# Side-chain replacements in a minibinder against a plasmid stabilization protein

The target is a plasmid stabilization protein from Phyllobacteriaceae.

Target sequence: MKKYFLQPAASARLEEIFLYTLDRFGPVQADEYLDGAFALFEDIAERRVAWQRIPSGFDVDGFFARYESHFVFWKLRSDNQVAIVAILHQRMDMARRLREAVGDR

Starting minibinder, 82 residues: MTLEEIAEREILAFVERAKDLDLESKKAFLKRMAKIVIRRNAKSEKESKELKELLKKEFIKYGMPALGFTREDVDKVFDAVN

Predicted starting complex, target first:
């Protein structure tokens, strides 16, 4: 079984972040930023980082951590695999965007 | 969708999105697109390996001629996809 997987919102956001970073800073820096993000996902799946719960005010179950200027959100599936649900910039309206990322809202 | 259908769709979309990038940027983007697609769609390590091979196959067919990659370029990029 793979250690984690990306849900649709997270995969779309990673591509947007990569293309933004590529355009602004070039391919080396874009690769390095994404390498760090993927390394964090591995650490999450392997329990090498503390799992902090998403604040109750967001009305979404799950966990989060900071990566650079972003917050990474995940949940544990019923089969015990980690699902990376969303990646949001720290200045975004996180509650609304997280609800959109996890579902049909 | 089958893994083959996913790989073909993603490669065709990639070609359109990458066509105006310089070659080094195309290579970096291909590597990251492949990793993202695999993490999005593969349910196991076996499927990850299968999807990686399918993405490479579809890229050789459609992407290599359209984007100016040599076969060596393609091999190097996909060898870096884990």
């Amino acid at each position: 079984m793979k250690k984690y997987f990306l849900q649709p919102a997270a995969s779309a956001r990673l591509e947007e972040i990569f293309l933004y970073t590529l355009d602004r800073f070039g391919p080396v820096q874009a690769d390095e930023y994404l390498d760090g993000a993927f390394a964090l996902f591995e650490d999450i799946a392997e329990r090498r980082v503390a799992w902090q719960r998403i604040p109750s005010g967001f009305d979404v179950d799950g966990f989060f951590a900071r990566y650079e200027s972003h917050f990474v959100f995940w949940k544990l599936r019923s089969d015990n695999q980690v699902a990376i649900v969303a990646i949001l910039h720290q200045r975004m309206d996180m509650a609304r965007r997280l609800r959109e990322a996890v579902g049909d809202r | 969708m089958t893994l083959e259908e996913i790989a073909e769709r993603e490669i065709l979309a990639f070609v359109e999105r990458a066509k105006d990038l310089d070659l080094e940027s195309k290579k970096a983007f291909l590597k990251r697109m492949a990793k993202i697609v695999i993490r999005r769609n593969a349910k196991s390590e076996k499927e990850s390996k299968e999807l990686k091979e399918l993405l490479k196959k579809e890229f050789i067919k459609y992407g290599m001629p359209a984007l100016g990659f040599t076969r060596e370029d393609v091999d190097k990029v996909f060898d870096a996809v884990n």

The target's site combines an N-terminal stretch, including K2 and strand residues Y4 to L6, with a helical surface. There, hydrophobic L14, F18, L19, L22, L34 and F38 lie alongside acidic E15, D31 and D35. The binder meets the site mainly through its second helix.

All structures and changes in binding described here are computational predictions, untested by experiment. Each mutant is built on and compared with the reference, the best design so far.

## R17W and E45Y

Binder R17, in helix 1, forms a salt bridge with target E15, while E45, in helix 3, grazes target M1 and K2. With both made aromatic, predicted affinity falls sharply. No reliable binding pose emerges; the bulky rings may be hard to accommodate, but their effects cannot be separated.

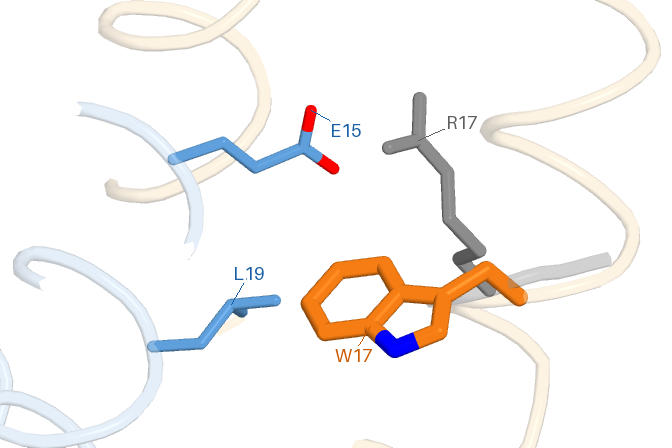
R17W overlaid on the reference pose near target E15 and L19, with the old side chain gray, the new one orange and target residues blue. Throughout, dashed lines are the polar contacts of just the one model drawn; the text follows the consensus of the predictions, so the two can differ.

## E45D

This replacement shortens binder E45, at the fringe of target M1 and K2, and keeps its charge. Predicted affinity is essentially unchanged. D45 rests against target M1 and hydrogen-bonds to its backbone, apparently to little benefit, so the starting design remains the reference.

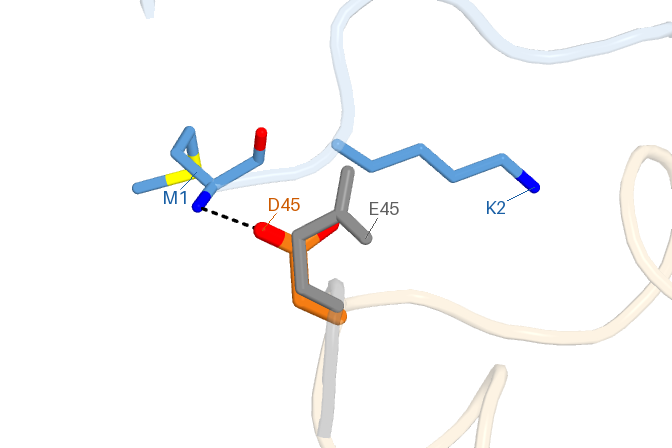
E45D beside target M1 and K2.

## R17E and R40E

Two binder arginines reverse charge: R17, paired with target E15, and R40, which lies in helix 2 against target P8. The combination is expected to reduce affinity greatly. The complex cannot be modelled with confidence. Adding two acids near an already acidic site may contribute, though neither can be blamed individually.

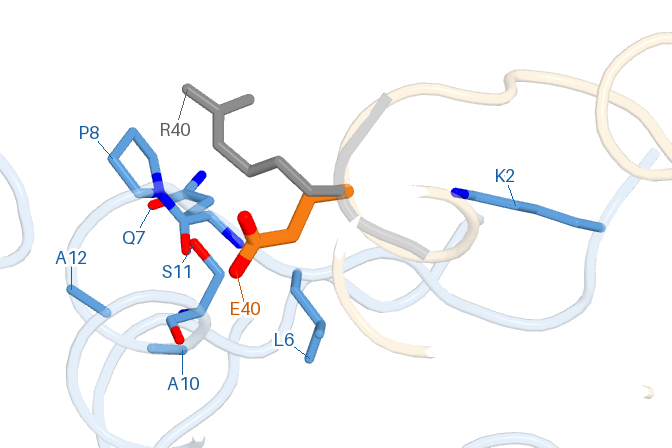
R40E overlaid on the reference pose, near target Q7, P8 and S11.

## A28N

Binder A28, in helix 2, sets its methyl group against target P27. With asparagine here, predicted affinity falls. The pose is uncertain, but a larger, polar group plausibly fits poorly so close to the proline ring.

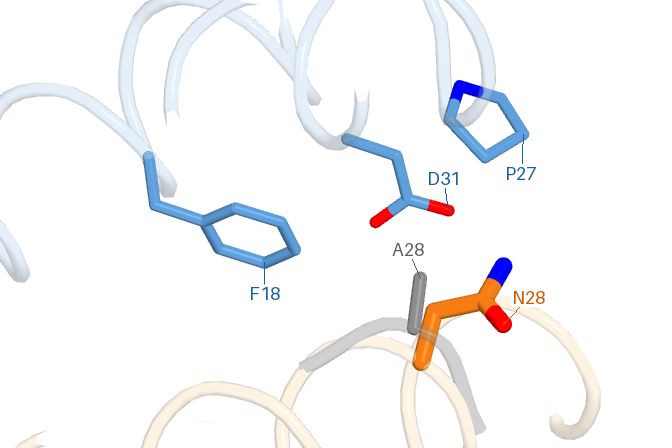
A28N with target F18, P27 and D31.

## R40V and S44N

Binder R40 contacts target P8, and loop residue S44 skims target K2. Replacing them with valine and asparagine is expected to reduce affinity. There is no dependable pose to explain why; valine's modest helix propensity is one possibility.

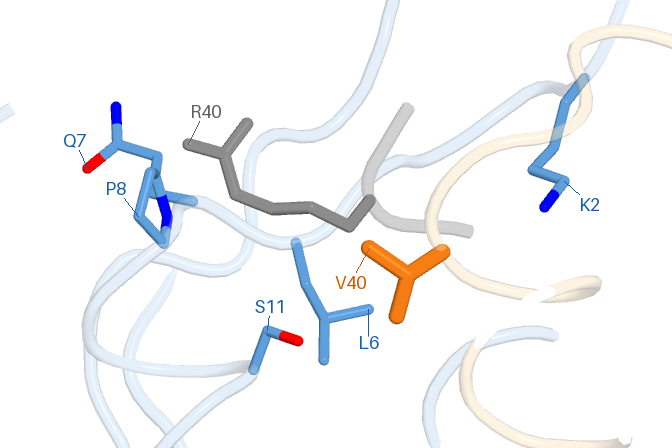
R40V near target L6, P8 and S11.

## R39A

Binder R39, in helix 2, lies against target Y4 and L6, hydrogen-bonds to Y4 and forms a salt bridge with target E42. Its backbone bonds to target K2 and L6. On truncation to alanine, predicted affinity rises sharply, and this mutant becomes the reference.

A39 gives up Y4 and E42 but keeps both backbone bonds and the L6 packing. Meanwhile, binder K31 settles against target D31 and gains a salt bridge to target D35. The small, helix-favoring side chain probably lets the helix seat better, outweighing the arginine's contacts.

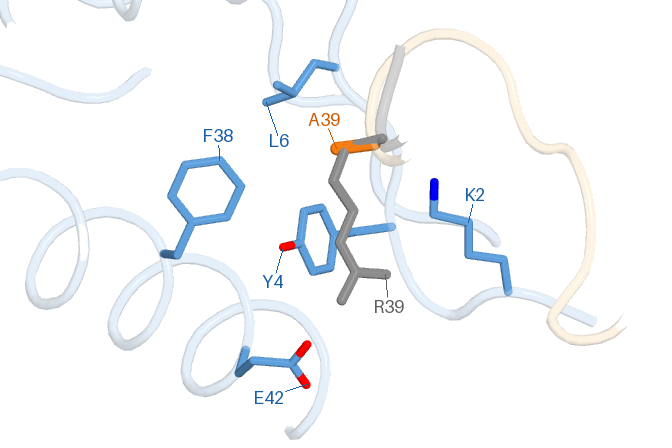
R39A among target K2, Y4, L6, F38 and E42.

## K43E

Binder K43, in the loop after helix 2, has only glancing contact with target K2 and Q81. Reversing its charge leaves predicted affinity about level. E43 reaches target F5 and forms a salt bridge with target R77, but the cost of desolvating the charges may cancel any gain. The reference keeps K43.

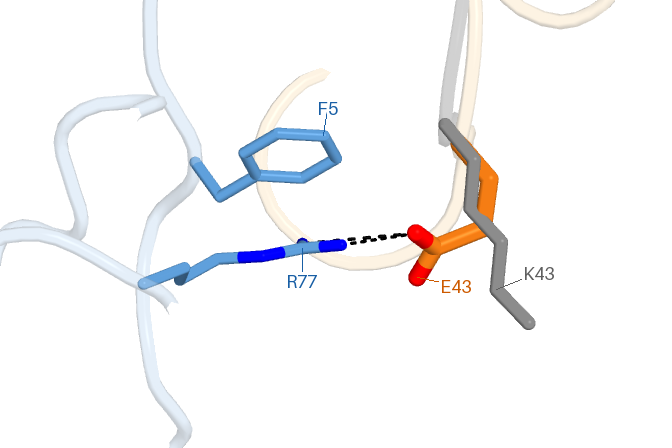
K43E with target F5 and R77.

## I36R

Binder I36, in helix 2, nestles among target S11, L14, E15 and F38. Arginine here is expected to reduce affinity severely, and no convincing pose is found. Despite the nearby glutamate, this largely hydrophobic spot probably cannot house a long, charged side chain.

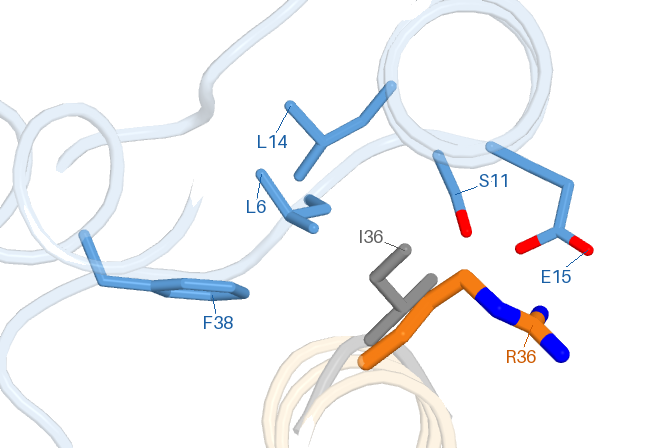
I36R among target S11, L14, E15 and F38.

## K35A and K43D

Binder K35, in helix 2, lies against target F38, while K43 brushes target K2 and Q81. Predicted affinity falls for this mutant. A35 still touches F38 and D43 remains peripheral, but binder K31 loses its bridge to target D35. That indirect loss may matter, although either replacement could be responsible.

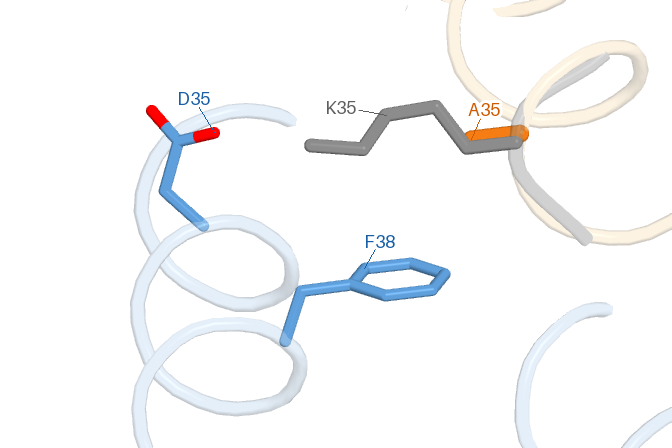
K35A beside target D35 and F38.

## K31N

From helix 2, binder K31 forms salt bridges with target D31 and D35. With asparagine in its place, predicted affinity falls steeply. N31 makes no persistent target contact, and binder A28, F29 and R32 lose contacts with target P27, E15 and the D31 backbone respectively, although R32 gains packing against D31. A long, positive side chain seems to hold this part of the helix in place.

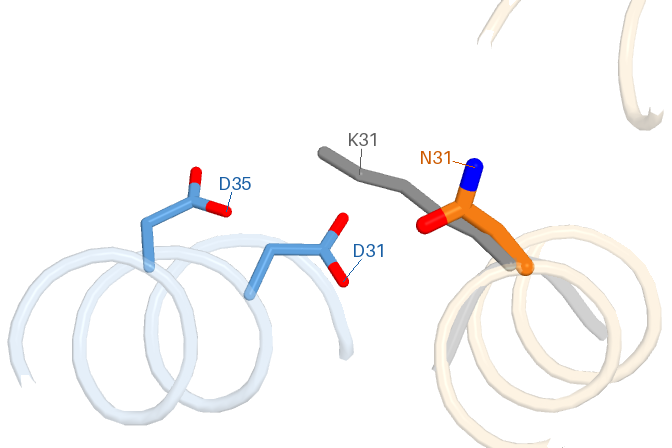
K31N opposite target D31 and D35.

## R17K and R32Q

Binder R17 pairs with target E15. Binder R32, in helix 2, lies across target F18 and L34, forms salt bridges with target D31 and D35, and bonds to the D31 backbone. Together the replacements are expected to enhance affinity, and both join R39A in the reference.

K17 keeps the E15 bridge. Q32 retains the packing and backbone bond, exchanging the salt bridges for hydrogen bonds. Binder A28 shifts from target P27 to D31, and binder K31 loses its packing against D31 while remaining paired with it. Glutamine may satisfy the same partners without burying a charge beside hydrophobic residues, but this mutant does not isolate its contribution.

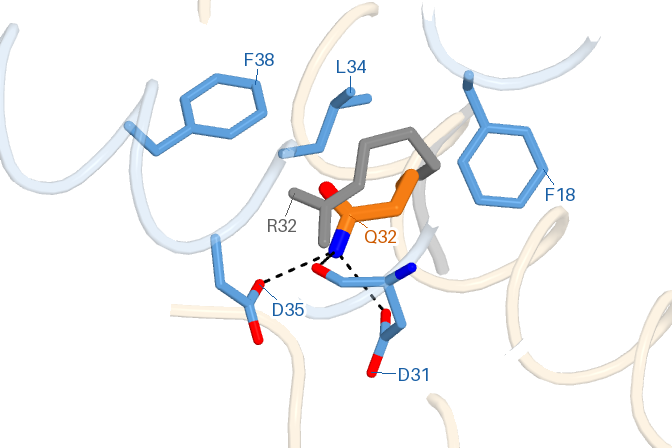
R32Q with target F18, D31, L34 and D35.

## K35R

In this reference, binder K35 both touches target F38 and pairs with target D35. Arginine makes no appreciable difference to predicted affinity. It reproduces both contacts, as a similarly long cation might, and is not carried forward.

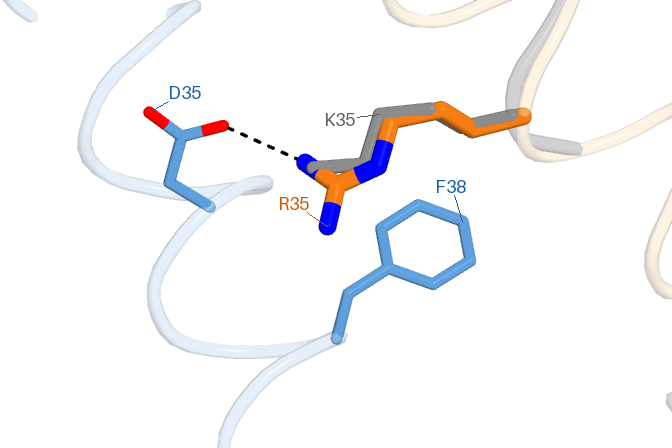
K35R beside target D35 and F38.

## K35N and A42R

Binder K35 contacts target D35 and F38, and loop residue A42 bonds through its backbone to target K2. With both replaced, predicted affinity holds steady, and the reference stands.

N35 keeps F38 but loses the salt bridge, while R42 meets target K3 and bonds to the target Y4 backbone. The binder's backbone bonds to K2 disappear, and binder A28 and K31 regain packing against target P27 and D31. Gains and losses may simply balance.

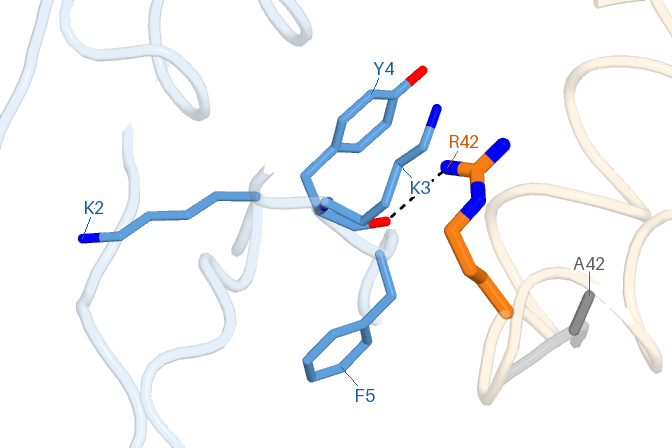
A42R alongside target K2, K3, Y4 and F5.

## R40E

Binder R40, now touching target P8 and S11, reverses charge on its own. Predicted affinity scarcely moves, so the reference retains arginine. E40 preserves both contacts, reaches target L6 and hydrogen-bonds to S11. A positive charge appears unnecessary here, at least in this background.

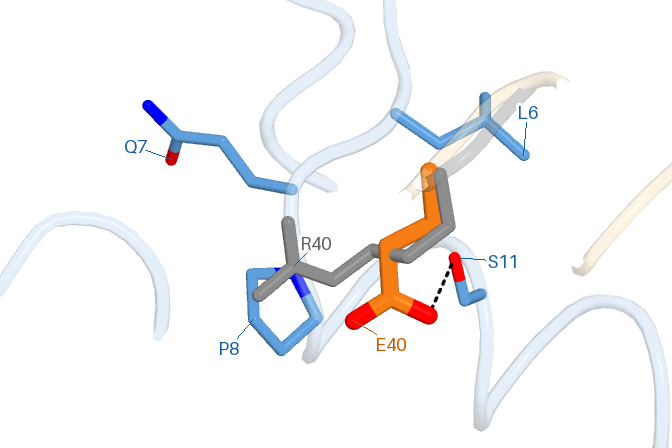
R40E with target L6, Q7, P8 and S11.

## I36L and R40L

Binder I36 sits among target S11, L14, E15 and F38, with R40 against target P8 and S11. The two leucines are expected to leave affinity much the same and are not adopted. L36 loses only S11, and L40 adds target Q7. Leucine probably preserves the hydrophobic fit at position 36 that arginine could not.

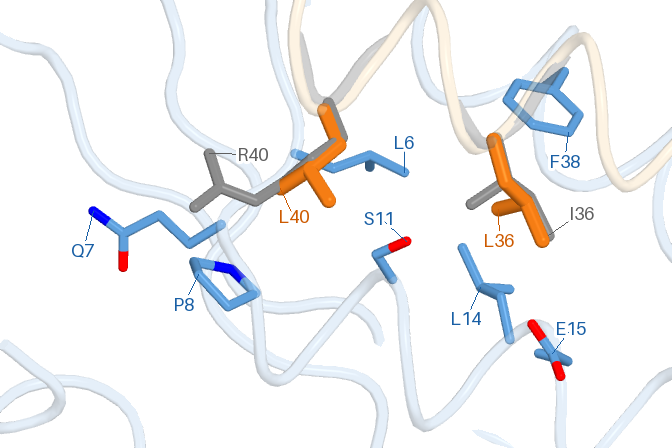
I36L and R40L near target P8, S11, L14 and F38.

## S44W

Binder S44 makes only marginal contact with target K2. Tryptophan leaves predicted affinity essentially where it was, and serine stays. W44 leans on target M1, binder R40 gains contacts with target L6 and Q7, and backbone bonding to K2 passes from binder I38, A39 and A42 to K43. This edge seems to allow alternative arrangements of similar value.

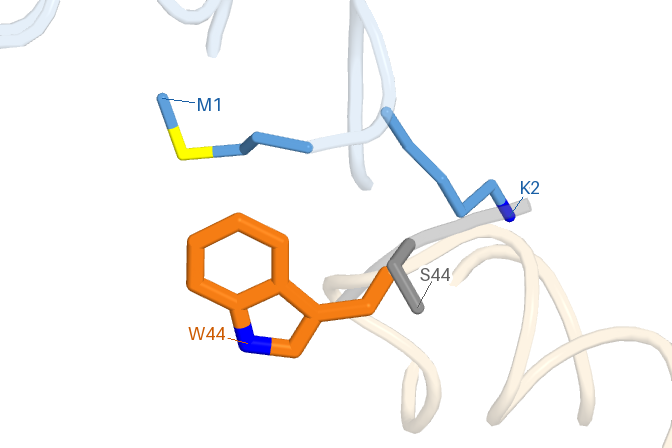
S44W beside target M1 and K2.

## K17E and K31R

Binder K17 pairs with target E15, and K31 with target D31 and D35. The mutant shows little change in predicted affinity and does not displace the reference. R31 maintains both bridges, whereas E17 puts a like charge near E15. The helix 1 salt bridge may therefore be dispensable, unless R31 compensates for its loss.

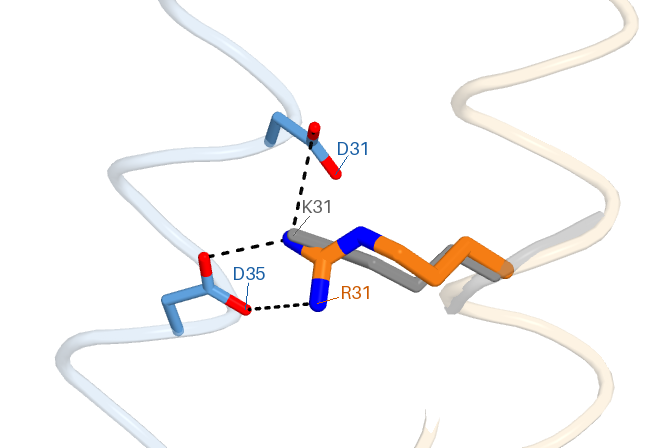
K31R opposite target D31 and D35.

## F29W

Binder F29, in helix 2, covers target E15, F18 and L19. Enlarging the ring is expected to have little effect on affinity. W29 touches the same residues, while binder K17 and I36 lose packing against E15, perhaps offsetting the extra aromatic surface. Phenylalanine is retained.

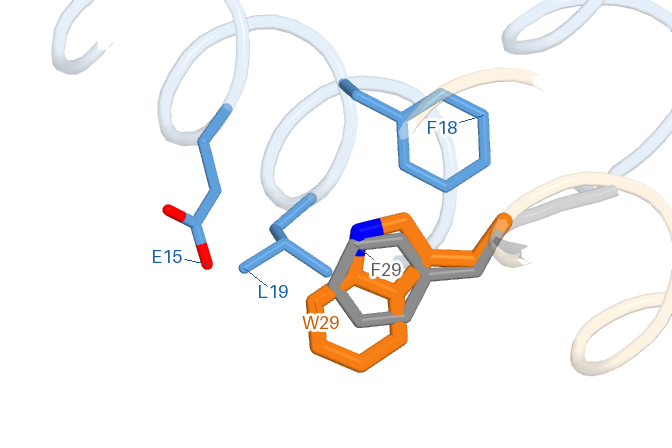
F29W against target E15, F18 and L19.

## I38M

Binder I38, in helix 2, engages target K2 through its backbone. With methionine, predicted affinity is about the same, and the reference is unchanged. The hydrogen bond persists, presumably because it depends little on the side chain.

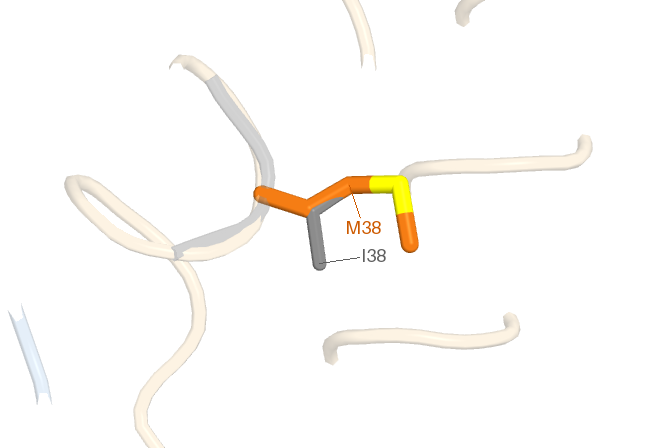
I38M, with no target residue near enough to be drawn.

## The final design

The best design carries R17K, R32Q and R39A. Its interface is confidently modelled, and its predicted affinity is far above that of the start.

Final sequence: MTLEEIAEREILAFVEKAKDLDLESKKAFLKQMAKIVIARNAKSEKESKELKELLKKEFIKYGMPALGFTREDVDKVFDAVN

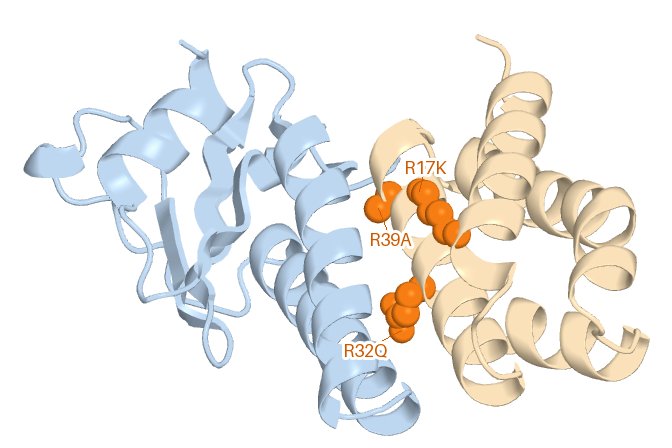
The final complex, with the target pale blue, the binder pale orange and side chains that differ from the start as orange spheres.

## What this target wants from a binder

The predictions favor a helix that covers the target's hydrophobic surface while pairing with its acids. Binder position 31 is best served by a long cation, lysine or apparently arginine, reaching target D31 and D35. Position 36 suits isoleucine or leucine against target L14 and F38, and position 29 accepts phenylalanine or tryptophan over target F18 and L19. Alanine is favored at 39, beside the target's strand, and at 28. Glutamine at 32 is favored together with lysine at 17.

Binder positions 38, 40 and 42 to 45 tolerate some replacements, but added contacts in this region bring no clear predicted gain. The predictions argue against arginine at 36 or 39, asparagine at 28 or 31, and the combinations R17W/E45Y, R17E/R40E, R40V/S44N and K35A/K43D.